Researcher: The target is a LysM domain-containing protein from Coriobacteriia: MPQRRTYTVMGSRPYTCRAGDSFDLLAGQAYRHETMASAIIAENPDFCDVVLFDGGEVIDLPLVDRVDSPDTLPPWRR

The starting antibody Fv, numbered sequentially along its heavy (H:) and light (L:) chains, is: VH: EVQLVQSGAEVKEPGSSVKVSCKASGGSFSSHHISWVRQAPGQGLEWMGVIGLIFGKINYAQKFQGRVTITADESTTTVYMELSSLRSDDTALYYCARLIIQITDSGTITAWLDPWGQGTLVTVSS VL: AIRMTQSPSSLSASVGDRVTITCRASQSSRTGLNWYQQKPGKAPKVLIYGNSNLQSGVPSRFSGSGSGTDFTLTISRLQPEDFATYYCQQFKSWSISFGGGTKVEIK

Predicted structure:
């Protein structure tokens, strides 16, 4: 099985959605992996049925840091 | 290494409140999530609530909603749990523990408690 | 919140035995299940996180398996120091659920 990357949640912050945001888009922006959208959804169950945000909704956005792979980090991030 | 040191044992009267402290050392205080778990004598583990320290996100177990308050003081790197309207069945060992939350690139979430504080015995006298 | 049903509530076994403890979640989730060991007078300590990942410093005779709703902790060769109570735990939606515990007694 390919090795999966893991990310440690360092906290979460409020984020005010813009019109046209989606959980997939936000995961791609925050984590560079749209497949991590379920992590945002899990923190925001009241919005679990939303396909596209209308704008103005406030969600909890998990903040992550790299858990492993110092070899994949740029030198200034070590 | 992160370490959690709790305040000492307490004996309380029914109807009163108790406030237990949990001082964190090591790592960045604001990057922690701290959970409270209690254990009555001879019983299992019972989750009480969690606080995320960067933005103050809090969630309480339904059983304790309305009686438990979790707060944090960044200047002393200390988290507090206050339980009000104490009764004899609140006699227990109260633990704080750091909640570690990991997410895989496929979106799988794992969250566990490590490390734990040493525990604070709260005895509610009759 | 997810209810965790842990079984058995207690067991007795001999040194060298293979011990299996199970945990059933009331609903399936995309969350990993964790296992803790608690010895008398001590705080619990994590053994296994995320179904099957062994915590650093934990002997390799401990293993975890399962997915969905059914999870297992196995001790392949029980040692005298493994006398303890074991708990499973899951996290969902900022809530934590523990199993009721399994007390393992050495014959």
């Amino acid at each position: 099985m390919p090795q999966r990357r893991t990310y440690t949640v360092m906290g979460s912050r409020p984020y005010t959605c813009r019109a046209g945001d989606s959980f997939d888009l936000l995961a791609g922006q925050a984590y560079r992996h749209e497949t991590m959208a379920s992590a945002i959804i899990a923190e925001n169950p009241d919005f679990c049925d939303v396909v596209l945000f209308d704008g103005g909704e406030v969600i909890d956005l998990p903040l992550v840091d790299r858990v492993d792979s110092p070899d994949t980090l740029p030198p200034w991030r070590r | 290494e992160v370490q959690l040191v709790q305040s000492g044992a307490e004996v309380k009267e029914p109807g009163s409140s108790v406030k237990v402290s949990c001082k964190a050392s090591g790592g960045s205080f604001s990057s922690h999530h701290i959970s409270w778990v209690r254990q009555a004598p001879g019983q299992g583990l019972e989750w009480m609530g969690v606080i995320g320290l960067i933005f103050g996100k809090i969630n309480y177990a339904q059983k304790f909603q309305g009686r438990v308050t979790i707060t944090a003081d960044e200047s002393t790197t200390t988290v507090y749990m206050e339980l009000s309207s104490l009764r004899s069945d609140d006699t227990a060992l109260y633990y704080c523990a750091r909640l570690i939350i990991q997410i895989t690139d496929s979106g799988t979430i794992t969250a566990w408690l490590d490390p734990w504080g040493q525990g604070t015995l709260v005895t509610v006298s009759s | 919140a997810i209810r965790m049903t842990q079984s058995p509530s207690s067991l007795s076994a001999s040194v060298g035995d293979r011990v299996t403890i199970t945990c059933r979640a009331s609903q399936s989730s995309r969350t990993g299940l964790n296992w803790y060991q608690q010895k008398p007078g001590k705080a619990p300590k994590v053994l296994i996180y995320g179904n099957s990942n062994l915590q650093s410093g934990v002997p390799s005779r401990f293993s975890g398996s399962g997915s969905g709703t059914d999870f297992t902790l196995t001790i392949s060769r029980l040692q005298p120091e493994d006398f303890a109570t074991y708990y499973c735990q899951q996290f969902k939606s900022w809530s934590i659920s523990f199993g009721g515990g399994t007390k393992v007694e050495i014959k």

Modeller: All structures and outcomes here are predictions, untested by experiment.

Researcher: What is the net effect on binding of H:H33L with H:I101F?

Modeller: A predicted loss. In the parent, both residues touch target V9, and H:I101 in CDR-H3 also hydrogen-bonds to it, backbone to backbone. The variant has no reliable pose, so the cause is unclear.

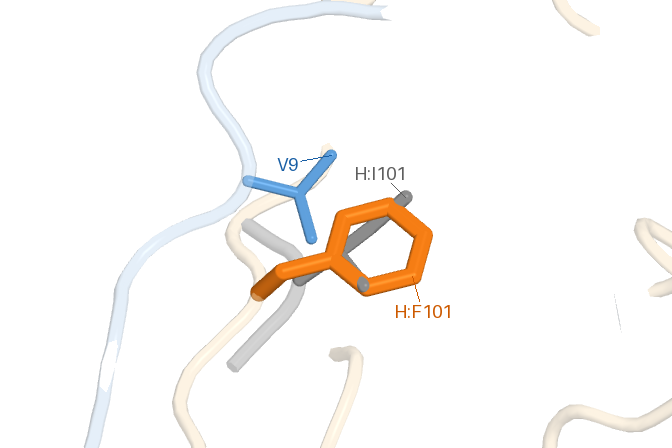
H:I101F near target V9, overlaid on the parent's pose, with the old side chain gray, the new orange and the target blue. Only one of the repeated predictions is pictured each time, with dashes for its possible hydrogen bonds; the text follows the consensus of the predictions, so the two can differ.

Researcher: Would I regret ordering H:H33Y with H:F55D?

Modeller: Not really; predicted binding is about unchanged. H:Y33 keeps V9 and adds a hydrogen bond to the target's G11 backbone. In CDR-H2, aspartate trades the ring's packing along S12, R13, P14 and L63 for G11 contact and a bond to S12's backbone. Gains and losses may cancel, and the parent stays.

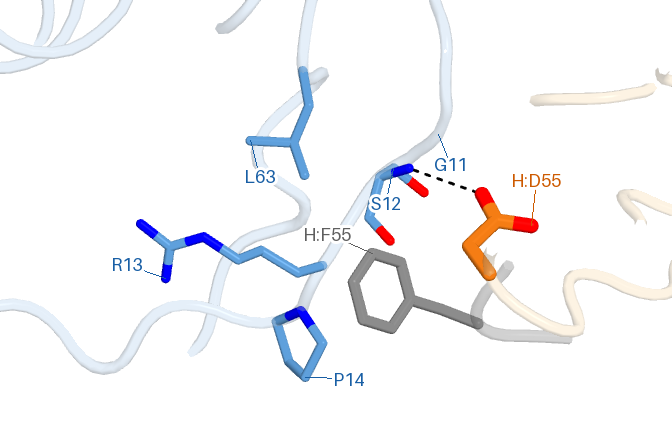
H:F55D beside target G11, S12, R13, P14 and L63.

Researcher: Is H:S31V with H:I54M expected to keep, gain or lose binding?

Modeller: Likely to gain, making this the new parent. Position 31 goes from grazing target M10 to no stable contact. The longer, flexible H:M54 reaches L63 instead of M10 and G11, which H:H32 and H:F55 pick up. That repacking may help, though neither change is isolated.

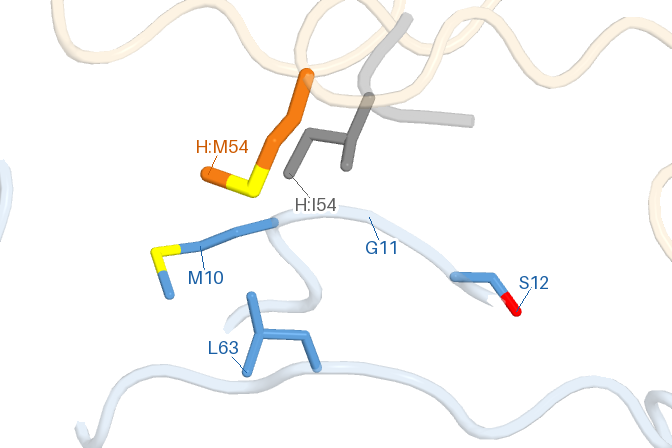
H:I54M with target M10, G11, S12 and L63.

Researcher: How do H:T104D and L:W94Y change affinity?

Modeller: They raise predicted affinity, and both are kept. H:D104 lies against target R4, as threonine did, while H:D105 gains a salt bridge to it. Extra negative charge plausibly suits that arginine. In CDR-L3, tyrosine still rests on target E43 but loses tryptophan's hydrogen bond there and its S12 contact.

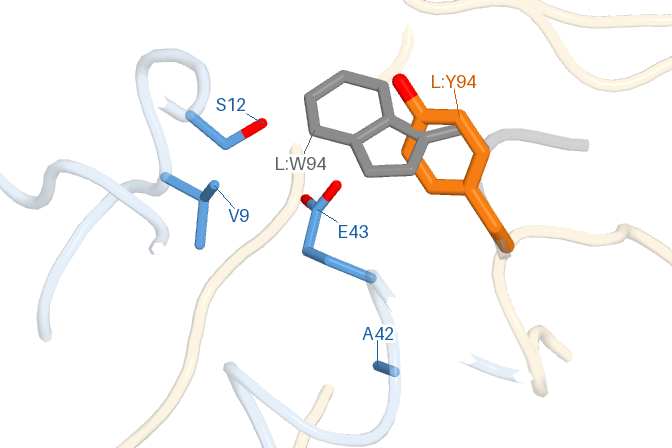
L:W94Y with target V9, S12, A42 and E43.

Researcher: How does H:F55S with H:D104G look for binding?

Modeller: Very poor; predicted binding falls sharply. The pair removes a ring lying on target S12 and R13 and an acid beside R4. Either could matter, but the variant's placement is too uncertain to tell.

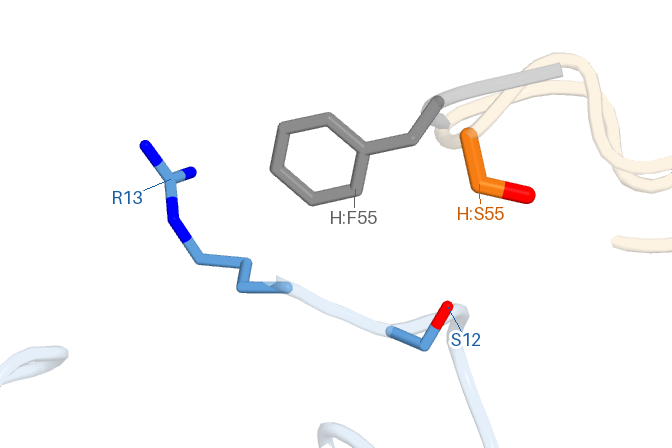
H:F55S near target S12 and R13.

Researcher: What is the net effect of H:G107I with L:F91R?

Modeller: A large predicted loss. L:R91 forms a salt bridge with target E43, where phenylalanine had no lasting contact. But H:I107 replaces glycine's backbone hydrogen bond to S38 with packing, H:I103 leaves M36, and H:D105 loses its bridge to R4. A branched side chain may unsettle CDR-H3 against this helix.

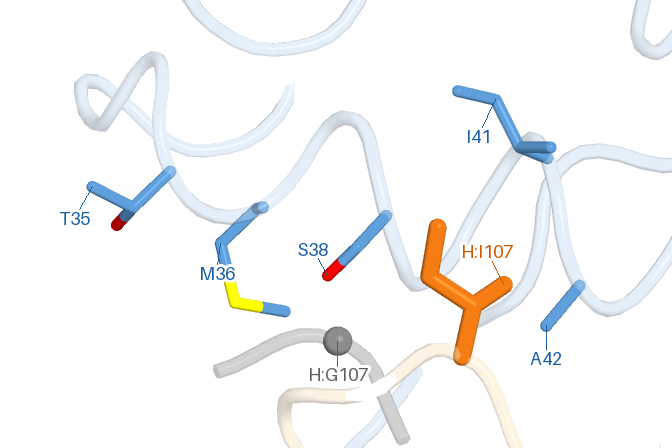
H:G107I with target T35, M36, S38, I41 and A42.

Researcher: Would I regret H:I101V with H:D104G?

Modeller: Probably; computed binding worsens. Valine preserves both the backbone bond and the packing with target V9. Glycine gives up R4 and only brushes R5, T6 and S38, while the H:D105 bridge to R4 and H:I103 contact with M36 disappear. I suspect a loosened loop, though valine could contribute.

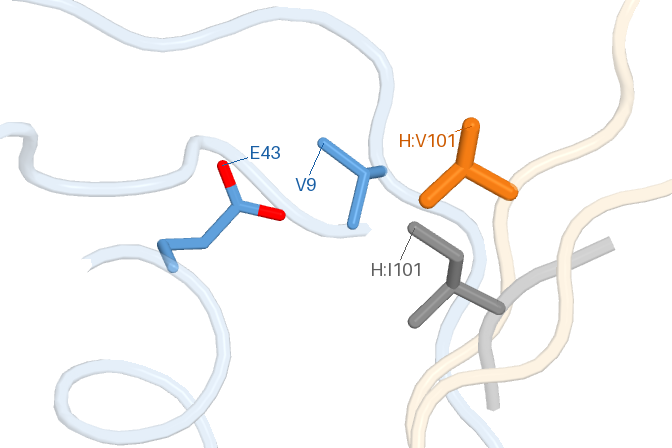
H:I101V beside target V9 and E43.

Researcher: What should I expect from H:H33Y, H:Q102I and L:F91Y together?

Modeller: A predicted gain, and all three carry forward. H:Y33 extends histidine's V9 contact to target G11. H:I102 sits against T6 where glutamine met Y7, and its β-branching suits strand pairing. L:Y91's added hydroxyl hydrogen-bonds to E43, previously out of contact with that position. Any of these may contribute.

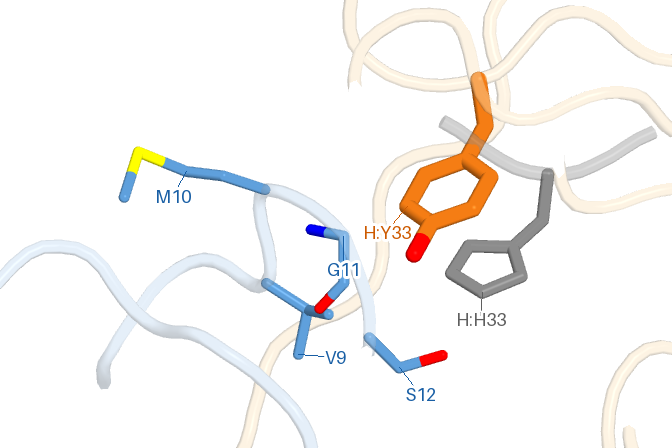
H:H33Y with target V9, M10, G11 and S12.

Researcher: How do H:F55R and H:I103K change affinity?

Modeller: They lower it greatly in the prediction. The parent's H:F55 covers target G11, R13 and L63, while H:I103 pairs with Y7's backbone and nestles among V9, M36 and A39. Positive charges beside an arginine and in a greasy patch could both be costly, but no dependable pose emerges to show it.

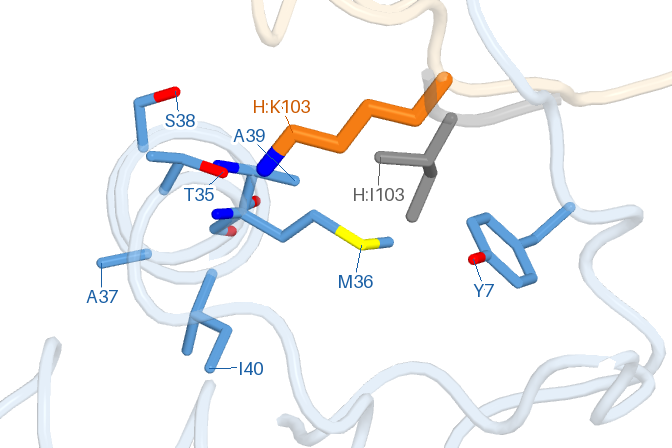
H:I103K overlaid on the parent's pose, near target Y7, M36 and A39.

Researcher: How does H:Y33S with L:Y94L look?

Modeller: Much weaker in modelled binding. Tyrosines that rested on target V9 and G11, and on E43, become smaller residues with no persistent contact. H:F55 also slips off R13 and L63. The rings' reach seems to matter at one or both sites.

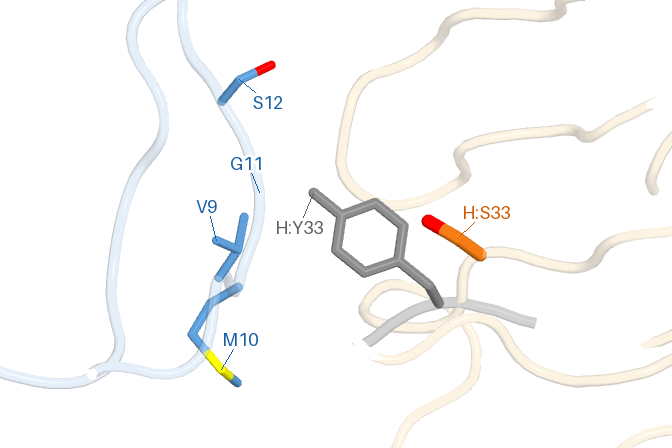
H:Y33S with target V9, M10, G11 and S12.

Researcher: What is the net effect of H:Y33E with H:I103M?

Modeller: A steep predicted loss. Glutamate replaces the ring over target V9 and G11 with a charge, and flexible methionine may fit V9, M36 and A39 less snugly than isoleucine. Those are guesses, since the complex is not placed with confidence.

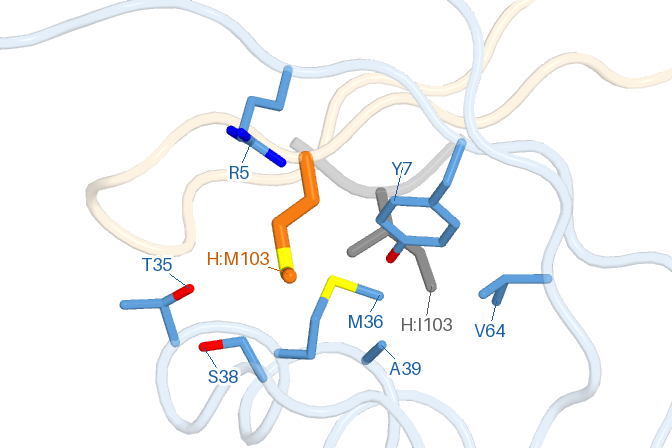
H:I103M near target Y7, M36, A39 and V64.

Researcher: Would I regret H:H32N with L:N53I?

Modeller: Not really; expected binding is about the same, so the parent stands. In CDR-H1, asparagine touches target M10 as histidine did. In CDR-L2, isoleucine loses only a glancing contact with Q3. Both sites appear to tolerate these swaps.

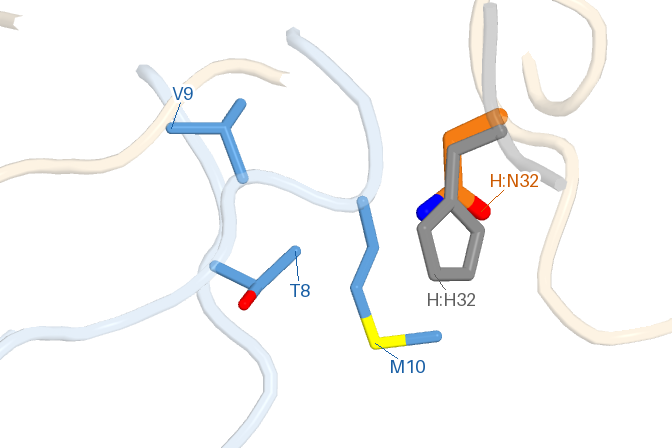
H:H32N beside target T8, V9 and M10.

Researcher: Should H:F55Y with H:I101K keep, gain or lose binding?

Modeller: It is predicted to gain, and becomes the parent. Lysine retains isoleucine's backbone bond and packing with target V9, and adds a salt bridge to E43. Its hydrocarbon stem and charged tip seem to suit both neighbors. H:Y55 stays on R13 and exchanges G11 and L63 for S12, so it may share the credit.

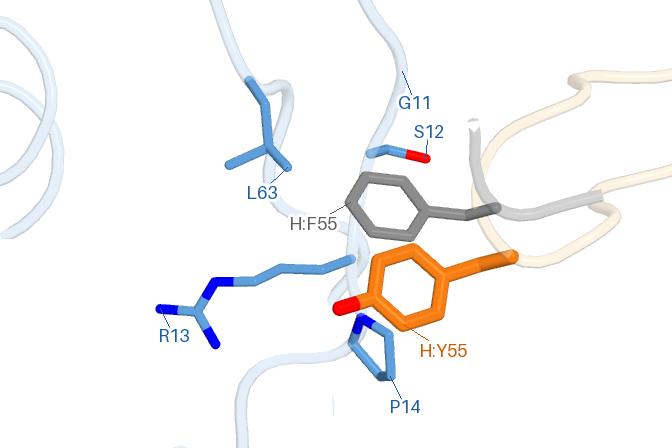
H:F55Y with target G11, S12, R13, P14 and L63.

Researcher: How do H:K101N and H:D105E change affinity?

Modeller: Predicted affinity drops, and the parent stays. Asparagine holds target V9 but loses the E43 salt bridge. H:E105 keeps its backbone-mediated bonds to R5 and T35, while the R4 bridge passes to H:D104. With R4 still paired, losing E43 seems the likelier cost.

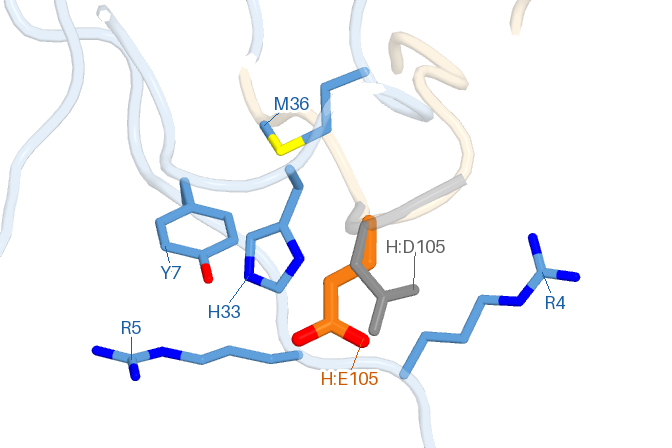
H:D105E with target R4, R5, Y7, H33 and M36.

Researcher: How do H:I103L, H:G107Y and H:I109L look together?

Modeller: Very poor for predicted binding. H:L103 keeps the backbone bond to target Y7 but loses M36. H:Y107 leans on M36 and S38, without glycine's hydrogen bond to S38. H:L109 moves from A39 and E43 to A42, and the H:D105 bridge to R4 breaks. Bulk at 107 may again displace the loop, though the leucines could matter too.

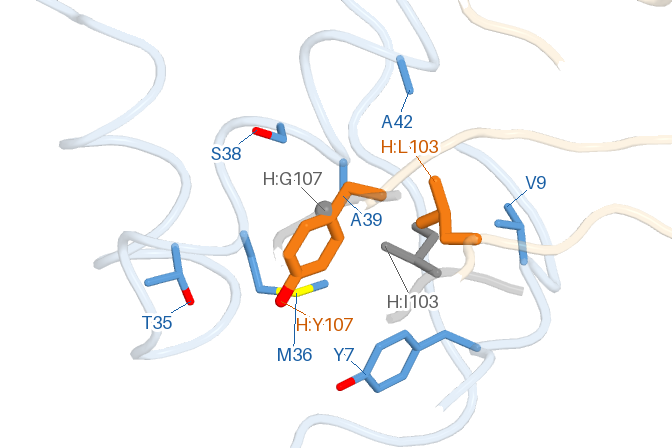
H:I103L and H:G107Y with target Y7, V9, M36, S38 and A39.

Researcher: Which design is best overall?

Modeller: The parent that gained H:F55Y and H:I101K. It also carries H:S31V, H:H33Y, H:I54M, H:Q102I, H:T104D, L:F91Y and L:W94Y. It has a confidently modelled interface and far better predicted binding than the start: VH: EVQLVQSGAEVKEPGSSVKVSCKASGGSFSVHYISWVRQAPGQGLEWMGVIGLMYGKINYAQKFQGRVTITADESTTTVYMELSSLRSDDTALYYCARLIKIIDDSGTITAWLDPWGQGTLVTVSS VL: AIRMTQSPSSLSASVGDRVTITCRASQSSRTGLNWYQQKPGKAPKVLIYGNSNLQSGVPSRFSGSGSGTDFTLTISRLQPEDFATYYCQQYKSYSISFGGGTKVEIK

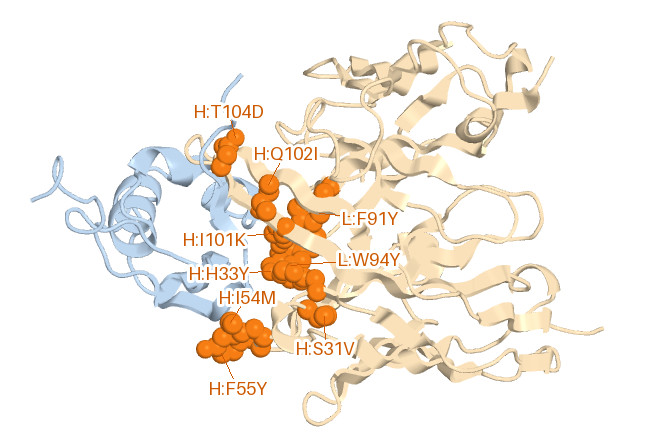
The final complex, target pale blue and binder pale orange, with side chains that differ from the start as orange spheres.

Researcher: What does this target want from a binder?

Modeller: The predictions favor a CDR-H3 whose backbone pairs with target R5, Y7 and V9 through H:105, H:103 and H:101. They favor isoleucine at H:103 against V9, M36 and A39, glycine at H:107 beside S38, and aspartates at H:104 and H:105 near R4. Target E43 suits lysine at H:101, surrounded by H:I109 and tyrosines at L:91 and L:94. Along V9 to R13, the favored set is tyrosine at H:33 and H:55 with methionine at H:54, while H:K57 pairs with D60.

Since changes always came in groups, the warnings are inferences. The predictions argue against bulk at H:107, glycine at H:104, replacing H:I103, and shrinking the rings at H:33 or L:94. An added salt bridge is not expected to rescue a design in which CDR-H3 loses its fit.